# A nanobody against a Bacteroidales PIN domain protein

A loop phenylalanine, flanked by a tyrosine and a glutamine, marks this site on a PIN domain-containing protein from Bacteroidales. Structures and binding effects here are predicted by computer, and none is a laboratory result.

Target sequence: MKNSYLLDTHILIWLLDDDDRLSKNIREDIDYFQHLYLVSVESLREIVILQSLNKLSFNRTLDDIVSGLQERMIDIIPTQTNHIRALKNLPVPKINGKTHEEPFDRLLIAQAIADKHILISSDAKFPFYKEYGLHLLVNEK

Starting nanobody: DVQLVESGGGLVQPGGSLRLSCAASESISNIYVVAWYRQGPGEQRELVAVIRNDGRTYYADSVKGRFTISRDNAKNMVYLLMSNLRPEDTAVYYCNRGPRGPWGQGTQVTVSS

Predicted starting complex, target first:
Amino acid sequence: MKNSYLLDTHILIWLLDDDDRLSKNIREDIDYFQHLYLVSVESLREIVILQSLNKLSFNRTLDDIVSGLQERMIDIIPTQTNHIRALKNLPVPKINGKTHEEPFDRLLIAQAIADKHILISSDAKFPFYKEYGLHLLVNEK
Amino acid sequence: DVQLVESGGGLVQPGGSLRLSCAASESISNIYVVAWYRQGPGEQRELVAVIRNDGRTYYADSVKGRFTISRDNAKNMVYLLMSNLRPEDTAVYYCNRGPRGPWGQGTQVTVSS
């Protein structure tokens, strides 16, 4: 199987906003269709929820997000029972003495593990999941 | 270490057609992406068309509807059929797997009356 890459929610936002926090090489690979790139429907749900709570300055509508993904040949993938099973079995790491309690992040990680996607992220907590089977491409500025 | 070699360029009048060829040194079925780029005089190299091994294609807006990218796995070839050519299509055309080198010699396409 060719490598497939799952974008985390912030990577998606930075891609669509042309935000330079997304590294030049990752943006270039996406823009030139180098791999199979995927977005979870859960990232869309997270964006919509955060927008409704006024906790996100990202102003694109859902229709704009979907159109932007289609233009880039980025497929939106659903959440299925096997992803929930993976989440149930996903250990909770302690990071600086605290448990990681981010439900959107943990489901996304579980989905990446279950479907064997490489997760693209800048989140400092995600490397702690590598021992549980997460393959991670770190976005570095 | 797959080598991709461009050929098929030439001089053509506006409105004409030309087919470029990209020959691979190894089985094309193992190459996820083959793309055509072009570089006009004094210009940056730009993406023209992409074909993935799953058959999905992309075309730059400037060539959409006029150019067709295709692949022939049996011959290890990728083609760019260019129709209704315009002077602004004049460029050296390159095929490559990605946006970063190494680049071949390319094949010159000149559209001139």
């Amino acid at each position: 199987m060719k490598n497939s890459y799952l974008l985390d929610t912030h990577i998606l936002i930075w891609l669509l906003d042309d935000d330079d926090r997304l590294s030049k090489n990752i943006r270039e690979d996406i823009d030139y269709f180098q791999h199979l790139y995927l977005v979870s429907v859960e990232s869309l749900r997270e964006i919509v929820i955060l927008q409704s709570l006024n906790k996100l300055s990202f102003n694109r509508t859902l229709d704009d997000i979907v159109s932007g993904l289609q233009e880039r040949m980025i497929d939106i993938i659903p959440t299925q029972t096997n992803h929930i099973r993976a989440l149930k079995n996903l250990p909770v790491p302690k990071i600086n003495g605290k448990t990681h309690e981010e439900p959107f992040d943990r489901l996304l990680i579980a989905q990446a593990i279950a479907d064997k996607h490489i997760l693209i992220s800048s989140d400092a907590k995600f490397p702690f999941y590598k021992e549980y089977g997460l393959h991670l491409l770190v976005n570095e500025k | 270490d797959v080598q991709l070699v461009e050929s098929g360029g030439g001089l053509v009048q506006p409105g004409g057609s030309l087919r470029l060829s990209c020959a691979a040194s190894e089985s094309i079925s193992n190459i996820y992406v083959v793309a055509w780029y072009r570089q006009g005089p004094g210009e940056q190299r730009e993406l023209v068309a992409v074909i993935r091994n799953d058959g999905r294609t992309y075309y730059a807006d400037s060539v959409k509807g006029r150019f067709t990218i295709s692949r022939d796995n049996a011959k290890n070839m990728v083609y760019l059929l260019m129709s209704n050519l315009r002077p602004e299509d004049t460029a050296v055309y390159y095929c490559n797997r990605g946006p970063r080198g190494p680049w071949g010699q390319g094949t010159q396409v000149t559209v001139s009356s």

Numbering is sequential along each chain, without an antibody scheme. Every mutation is in the binder, and each mutant is compared with the baseline, the best design so far.

## 1. Position 52

What does arginine 52 to tyrosine do?

The mutant scores far below the baseline. In CDR2, Arg52 lies against target Met73, whereas with tyrosine no reliable complex is predicted. A rigid, neutral ring may substitute poorly for a flexible, positive chain.

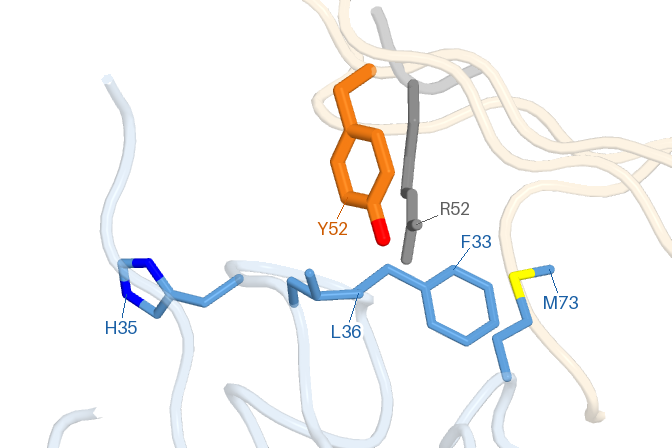
Arginine 52 to tyrosine near target Phe33 and Met73, with the old side chain gray, the new one orange and target residues blue. Each close-up shows one of several predicted models, with close polar atoms joined by dashes; some don't hold up in repeat predictions, and the text doesn't count them.

## 2. Positions 52 and 58

What if tyrosine 58 to aspartate accompanies arginine 52 to tyrosine?

The calculation strongly disfavors the pair. CDR2 gives up the side chains resting on target Met73 and Phe33, and the placement is uncertain. Tyr52 alone does similar damage, so aspartate's effect is unknown.

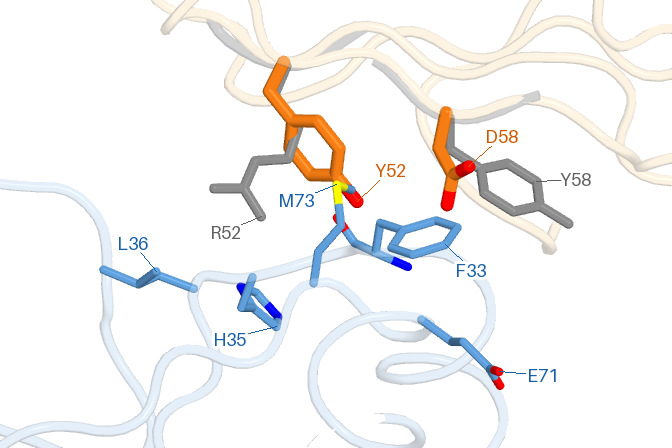
Arginine 52 to tyrosine and tyrosine 58 to aspartate, overlaid on the earlier pose near target Phe33, Glu71 and Met73.

## 3. Positions 30 and 99

How do asparagine 30 to threonine and proline 99 to isoleucine fare?

They score above the baseline and are kept. In CDR3, Ile99 retains proline's packing on target Glu28 and Tyr32 and adds a backbone hydrogen bond to Gln34, as does binder Arg100, while Arg97 loses one. Unlike proline, isoleucine has a backbone NH to donate, which may help. Thr30 in CDR1 only grazes target Lys2, but neither mutation is tested alone.

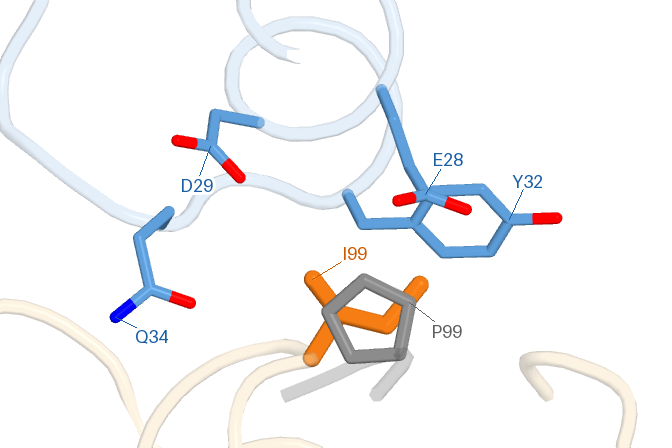
Proline 99 to isoleucine beside target Glu28, Tyr32 and Gln34.

## 4. Positions 52, 99, 100 and 101

What follows from arginine 52 to lysine, isoleucine 99 to alanine, arginine 100 to lysine and glycine 101 to aspartate?

This mutant falls far below the baseline, with no dependable pose. In the baseline, Arg52 pairs with target Asp75, and Arg100 with Glu28 and Asp29. Lysine keeps the charge but offers fewer hydrogen bonds, and alanine offers less packing; any of the four could be responsible.

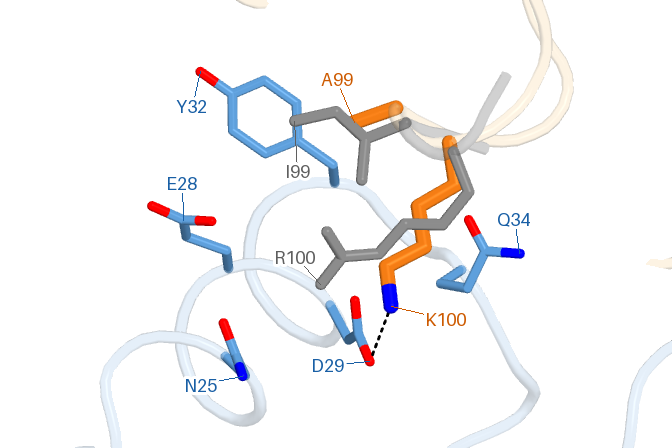
Arginine 100 to lysine and isoleucine 99 to alanine near target Glu28, Asp29 and Tyr32.

## 5. Positions 32, 58, 98 and 100

How do tyrosine 32 to arginine, tyrosine 58 to alanine, glycine 98 to glutamate and arginine 100 to serine compare?

They are heavily disfavored, and no convincing complex emerges. The rings lying on target His35, Leu36 and Phe33 are gone, and CDR3 turns negative beside an acidic helix. Blame cannot be apportioned.

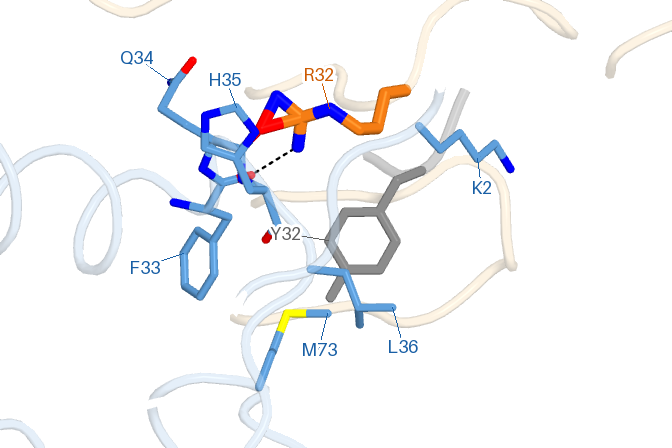
Tyrosine 32 to arginine near target His35 and Leu36.

## 6. Positions 30, 32, 58 and 99

What about threonine 30 to lysine, tyrosine 32 to threonine, tyrosine 58 to phenylalanine and isoleucine 99 to tryptophan?

The combination scores far lower, without a trustworthy pose. Tryptophan might crowd target Glu28 and Tyr32, where isoleucine fits, or Lys30 might repel target Lys2.

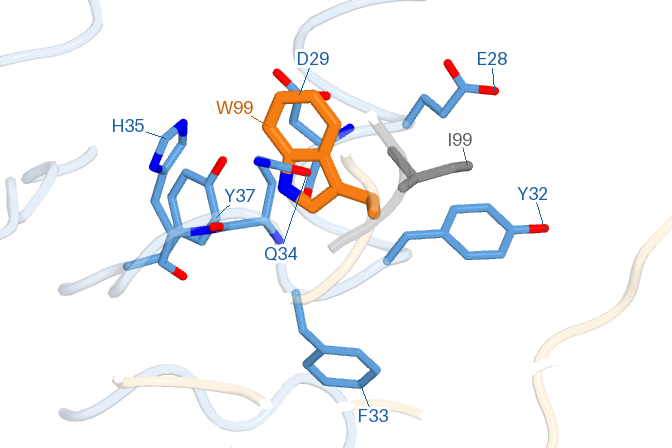
Isoleucine 99 to tryptophan, overlaid on the earlier pose near target Glu28, Tyr32 and Gln34.

## 7. Position 58

Where does tyrosine 58 to lysine lead?

The calculation favors it, making it the baseline. The side chain exchanges packing on target Phe33 for a hydrogen bond to the Glu71 backbone. Lysine's reach and charge plausibly suit an exposed carbonyl at this helix's end.

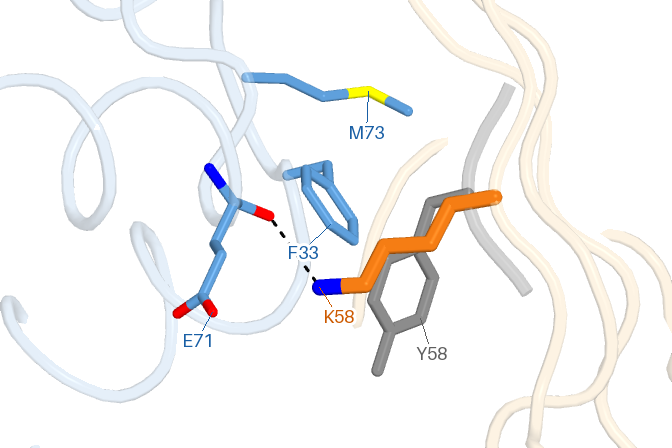
Tyrosine 58 to lysine with target Phe33, Glu71 and Met73.

## 8. Position 32

What is the effect of tyrosine 32 to proline?

It scores about level, so the baseline stands. Proline stays against target Leu36 but loses Lys2, suggesting that this CDR1 position needs no aromatic ring.

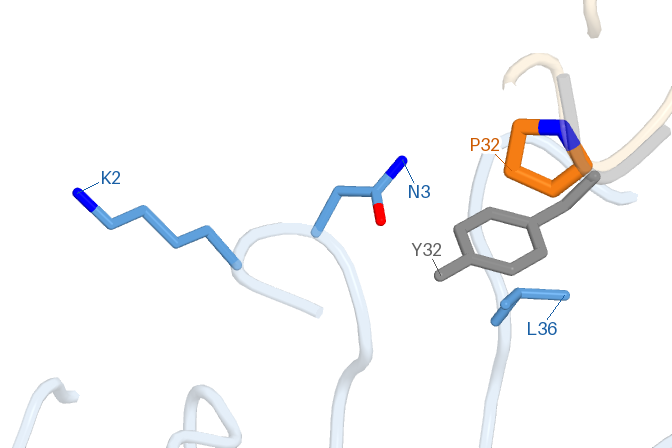
Tyrosine 32 to proline beside target Lys2 and Leu36.

## 9. Positions 32, 33, 99 and 100

How does the calculation treat tyrosine 32 to lysine, valine 33 to proline, isoleucine 99 to glutamate and arginine 100 to glutamine?

It strongly disfavors them and finds no credible placement. The original residues at 32 and 33 meet target Leu36 and Phe33. Among several possible causes, Glu99 would approach the like-charged target Glu28, and Gln100 cannot form salt bridges.

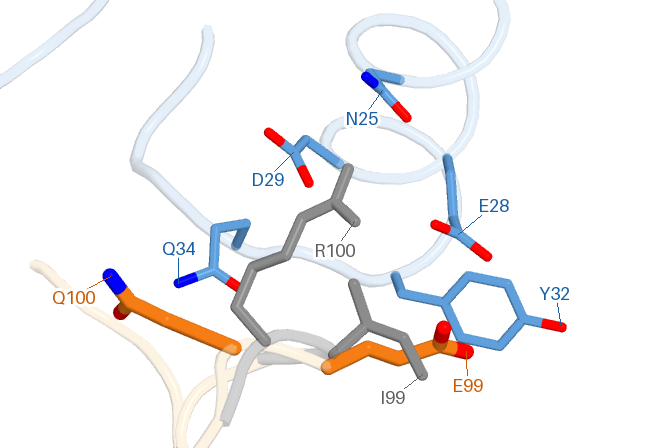
Arginine 100 to glutamine and isoleucine 99 to glutamate, overlaid on the earlier pose near target Glu28 and Asp29.

## 10. Positions 56 and 98

What comes of arginine 56 to asparagine with glycine 98 to aspartate?

The pair scores below the baseline. Asn56 touches target Met73 but forfeits the Asp75 salt bridge, and binder Asp54 now sits near that like charge. Asp98 only brushes target Gln34, which binder Arg100 releases. Either mutation could contribute.

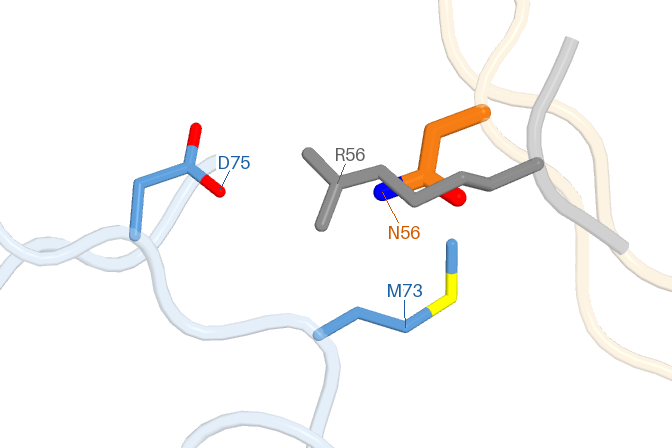
Arginine 56 to asparagine beside target Met73 and Asp75.

## 11. Positions 32 and 100

How do tyrosine 32 to arginine and arginine 100 to histidine perform?

Far below the baseline, with the pose unresolved. Short, mostly neutral histidine seems unlikely to span target Asn25, Glu28 and Asp29 as arginine does. Arg32 might also repel target Lys2.

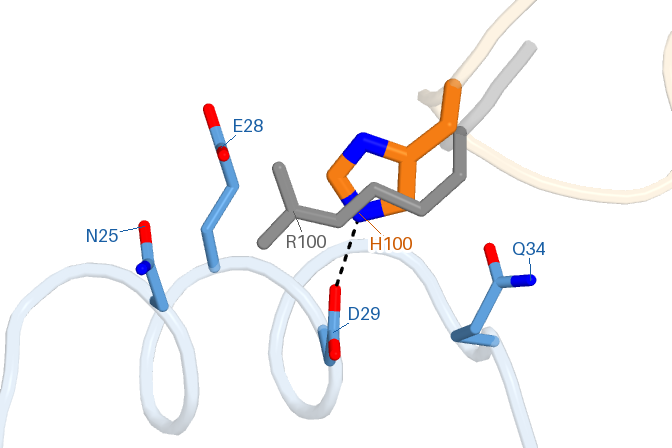
Arginine 100 to histidine near target Asn25, Glu28, Asp29 and Gln34.

## 12. Position 98

What does glycine 98 to alanine change?

The calculation disfavors it. Either residue hardly meets the target, yet binder Arg100 loses its backbone hydrogen bond to target Gln34, as in the Asp98 mutant. Glycine may permit a CDR3 shape that side chains disturb.

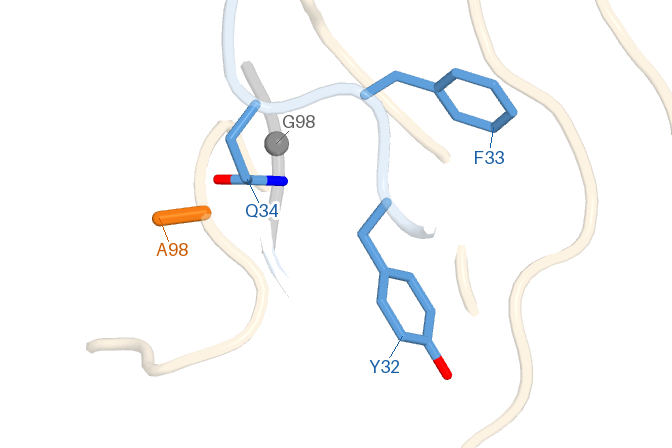
Glycine 98 to alanine near target Tyr32, Phe33 and Gln34.

## 13. Position 33

And valine 33 to alanine?

The result is essentially a tie, and valine stays. Packing on target Phe33 dwindles to a light touch, so this CDR1 contact appears dispensable.

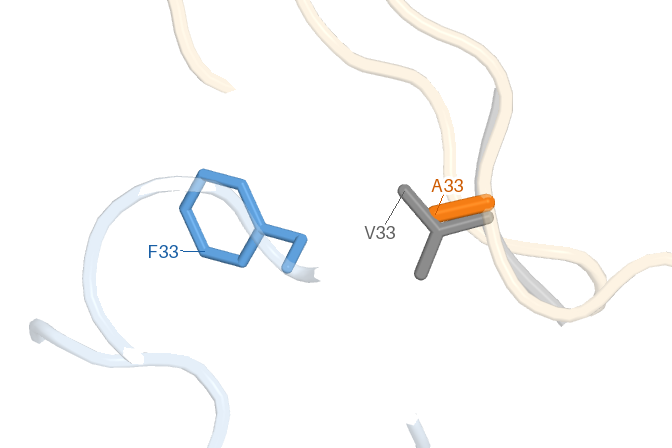
Valine 33 to alanine beside target Phe33.

## 14. Positions 31, 32, 33 and 97

What happens with isoleucine 31 to leucine, tyrosine 32 to proline, valine 33 to alanine and arginine 97 to tryptophan?

The mutant scores above the baseline and replaces it. Pro32 now nestles against target Gln34, His35 and Leu36. Binder Arg56 gains packing on target Met73, while Arg52 loses its Asp75 salt bridge. Leu31 makes no stable contact, and Ala33 and Trp97 merely skim the target. Since Pro32 and Ala33 are each neutral alone, the contacts leave the gain unexplained.

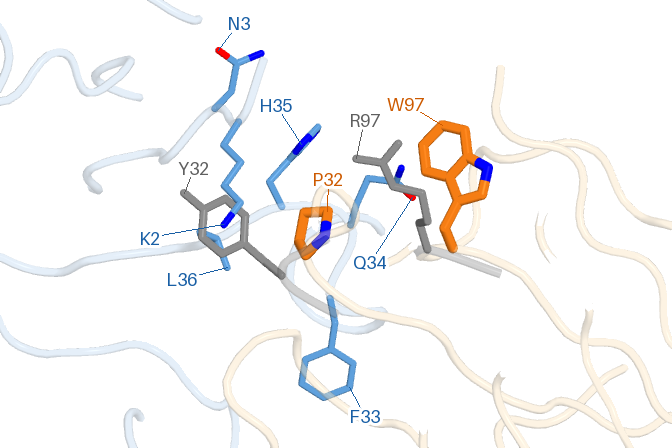
Tyrosine 32 to proline and arginine 97 to tryptophan near target Gln34, His35 and Leu36.

## 15. Positions 56 and 100

What results from arginine 56 to tyrosine plus arginine 100 to glycine?

The pair is strongly disfavored. The nanobody sits differently, with Tyr56 making no lasting contact and Gly100 forming a backbone hydrogen bond to target Tyr32. Losing salt bridges at both ends of the site probably unmoors it.

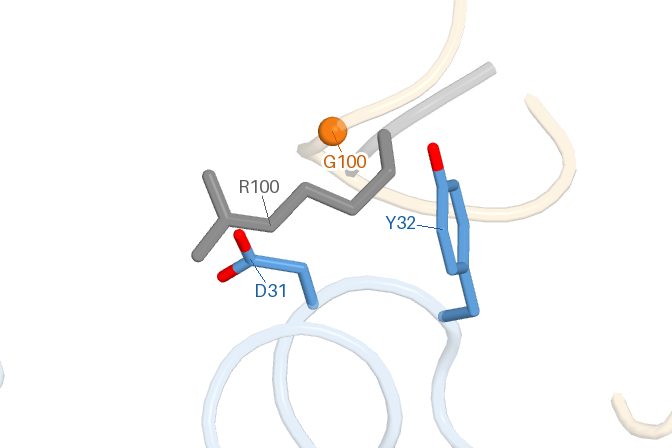
Arginine 100 to glycine near target Asp31 and Tyr32, with the old binder overlaid on the mutant's pose.

## 16. Position 56

How does arginine 56 to lysine compare?

It scores below the baseline. Lysine keeps the salt bridge to target Asp75 but loses the Met73 packing. Binder Arg52 regains Asp75, while Arg100 loses target Asn25 and Glu28. Charge alone seems insufficient; arginine's flat end may help seat the binder.

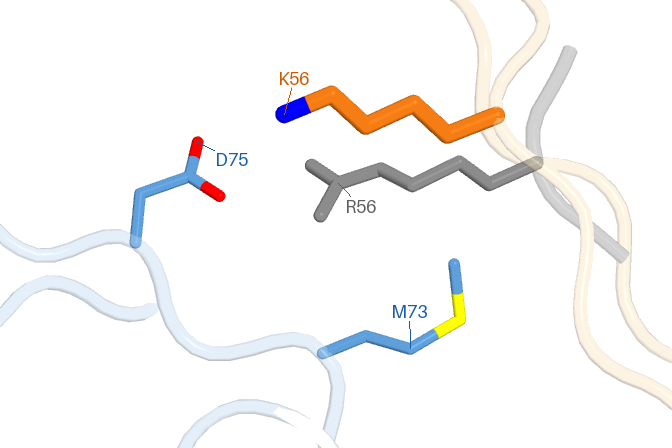
Arginine 56 to lysine beside target Met73 and Asp75.

## What this target wants

Mutant 14 is the best design, scoring far above the start with a confidently predicted interface.

Final sequence: DVQLVESGGGLVQPGGSLRLSCAASESISTLPAVAWYRQGPGEQRELVAVIRNDGRTKYADSVKGRFTISRDNAKNMVYLLMSNLRPEDTAVYYCNWGIRGPWGQGTQVTVSS

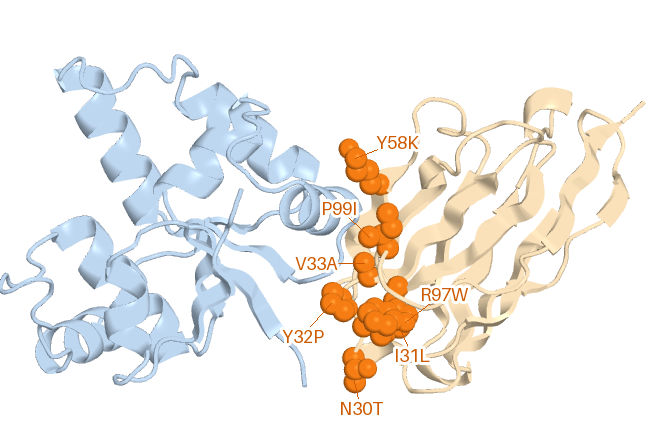
The final complex, with the target pale blue, the binder pale orange and side chains that differ from the start as orange spheres.

The predictions favor long, positive side chains at both ends of the site. Binder Arg100 pairs with target Glu28 and Asp29 and hydrogen bonds to Asn25 and Gln34. Every mutant replacing it scores far lower, though it is never changed alone. At the other end, binder Arg52, Arg56 and Lys58 surround target Met73, engaging its backbone, Asp75 and the Glu71 backbone, respectively.

In between, the preferred design uses nonpolar packing. Binder Ile99, with framework Tyr37 and Leu47, covers target Tyr32, and binder Val50 meets target Phe33. Proline or tyrosine at binder position 32 rests on target Leu36.

The calculations argue against tyrosine at binder position 52, lysine at 56 and alanine in place of Gly98. Less certainly, because the evidence comes from combined mutations, they also discourage acidic residues in CDR3 and positive ones at binder position 32.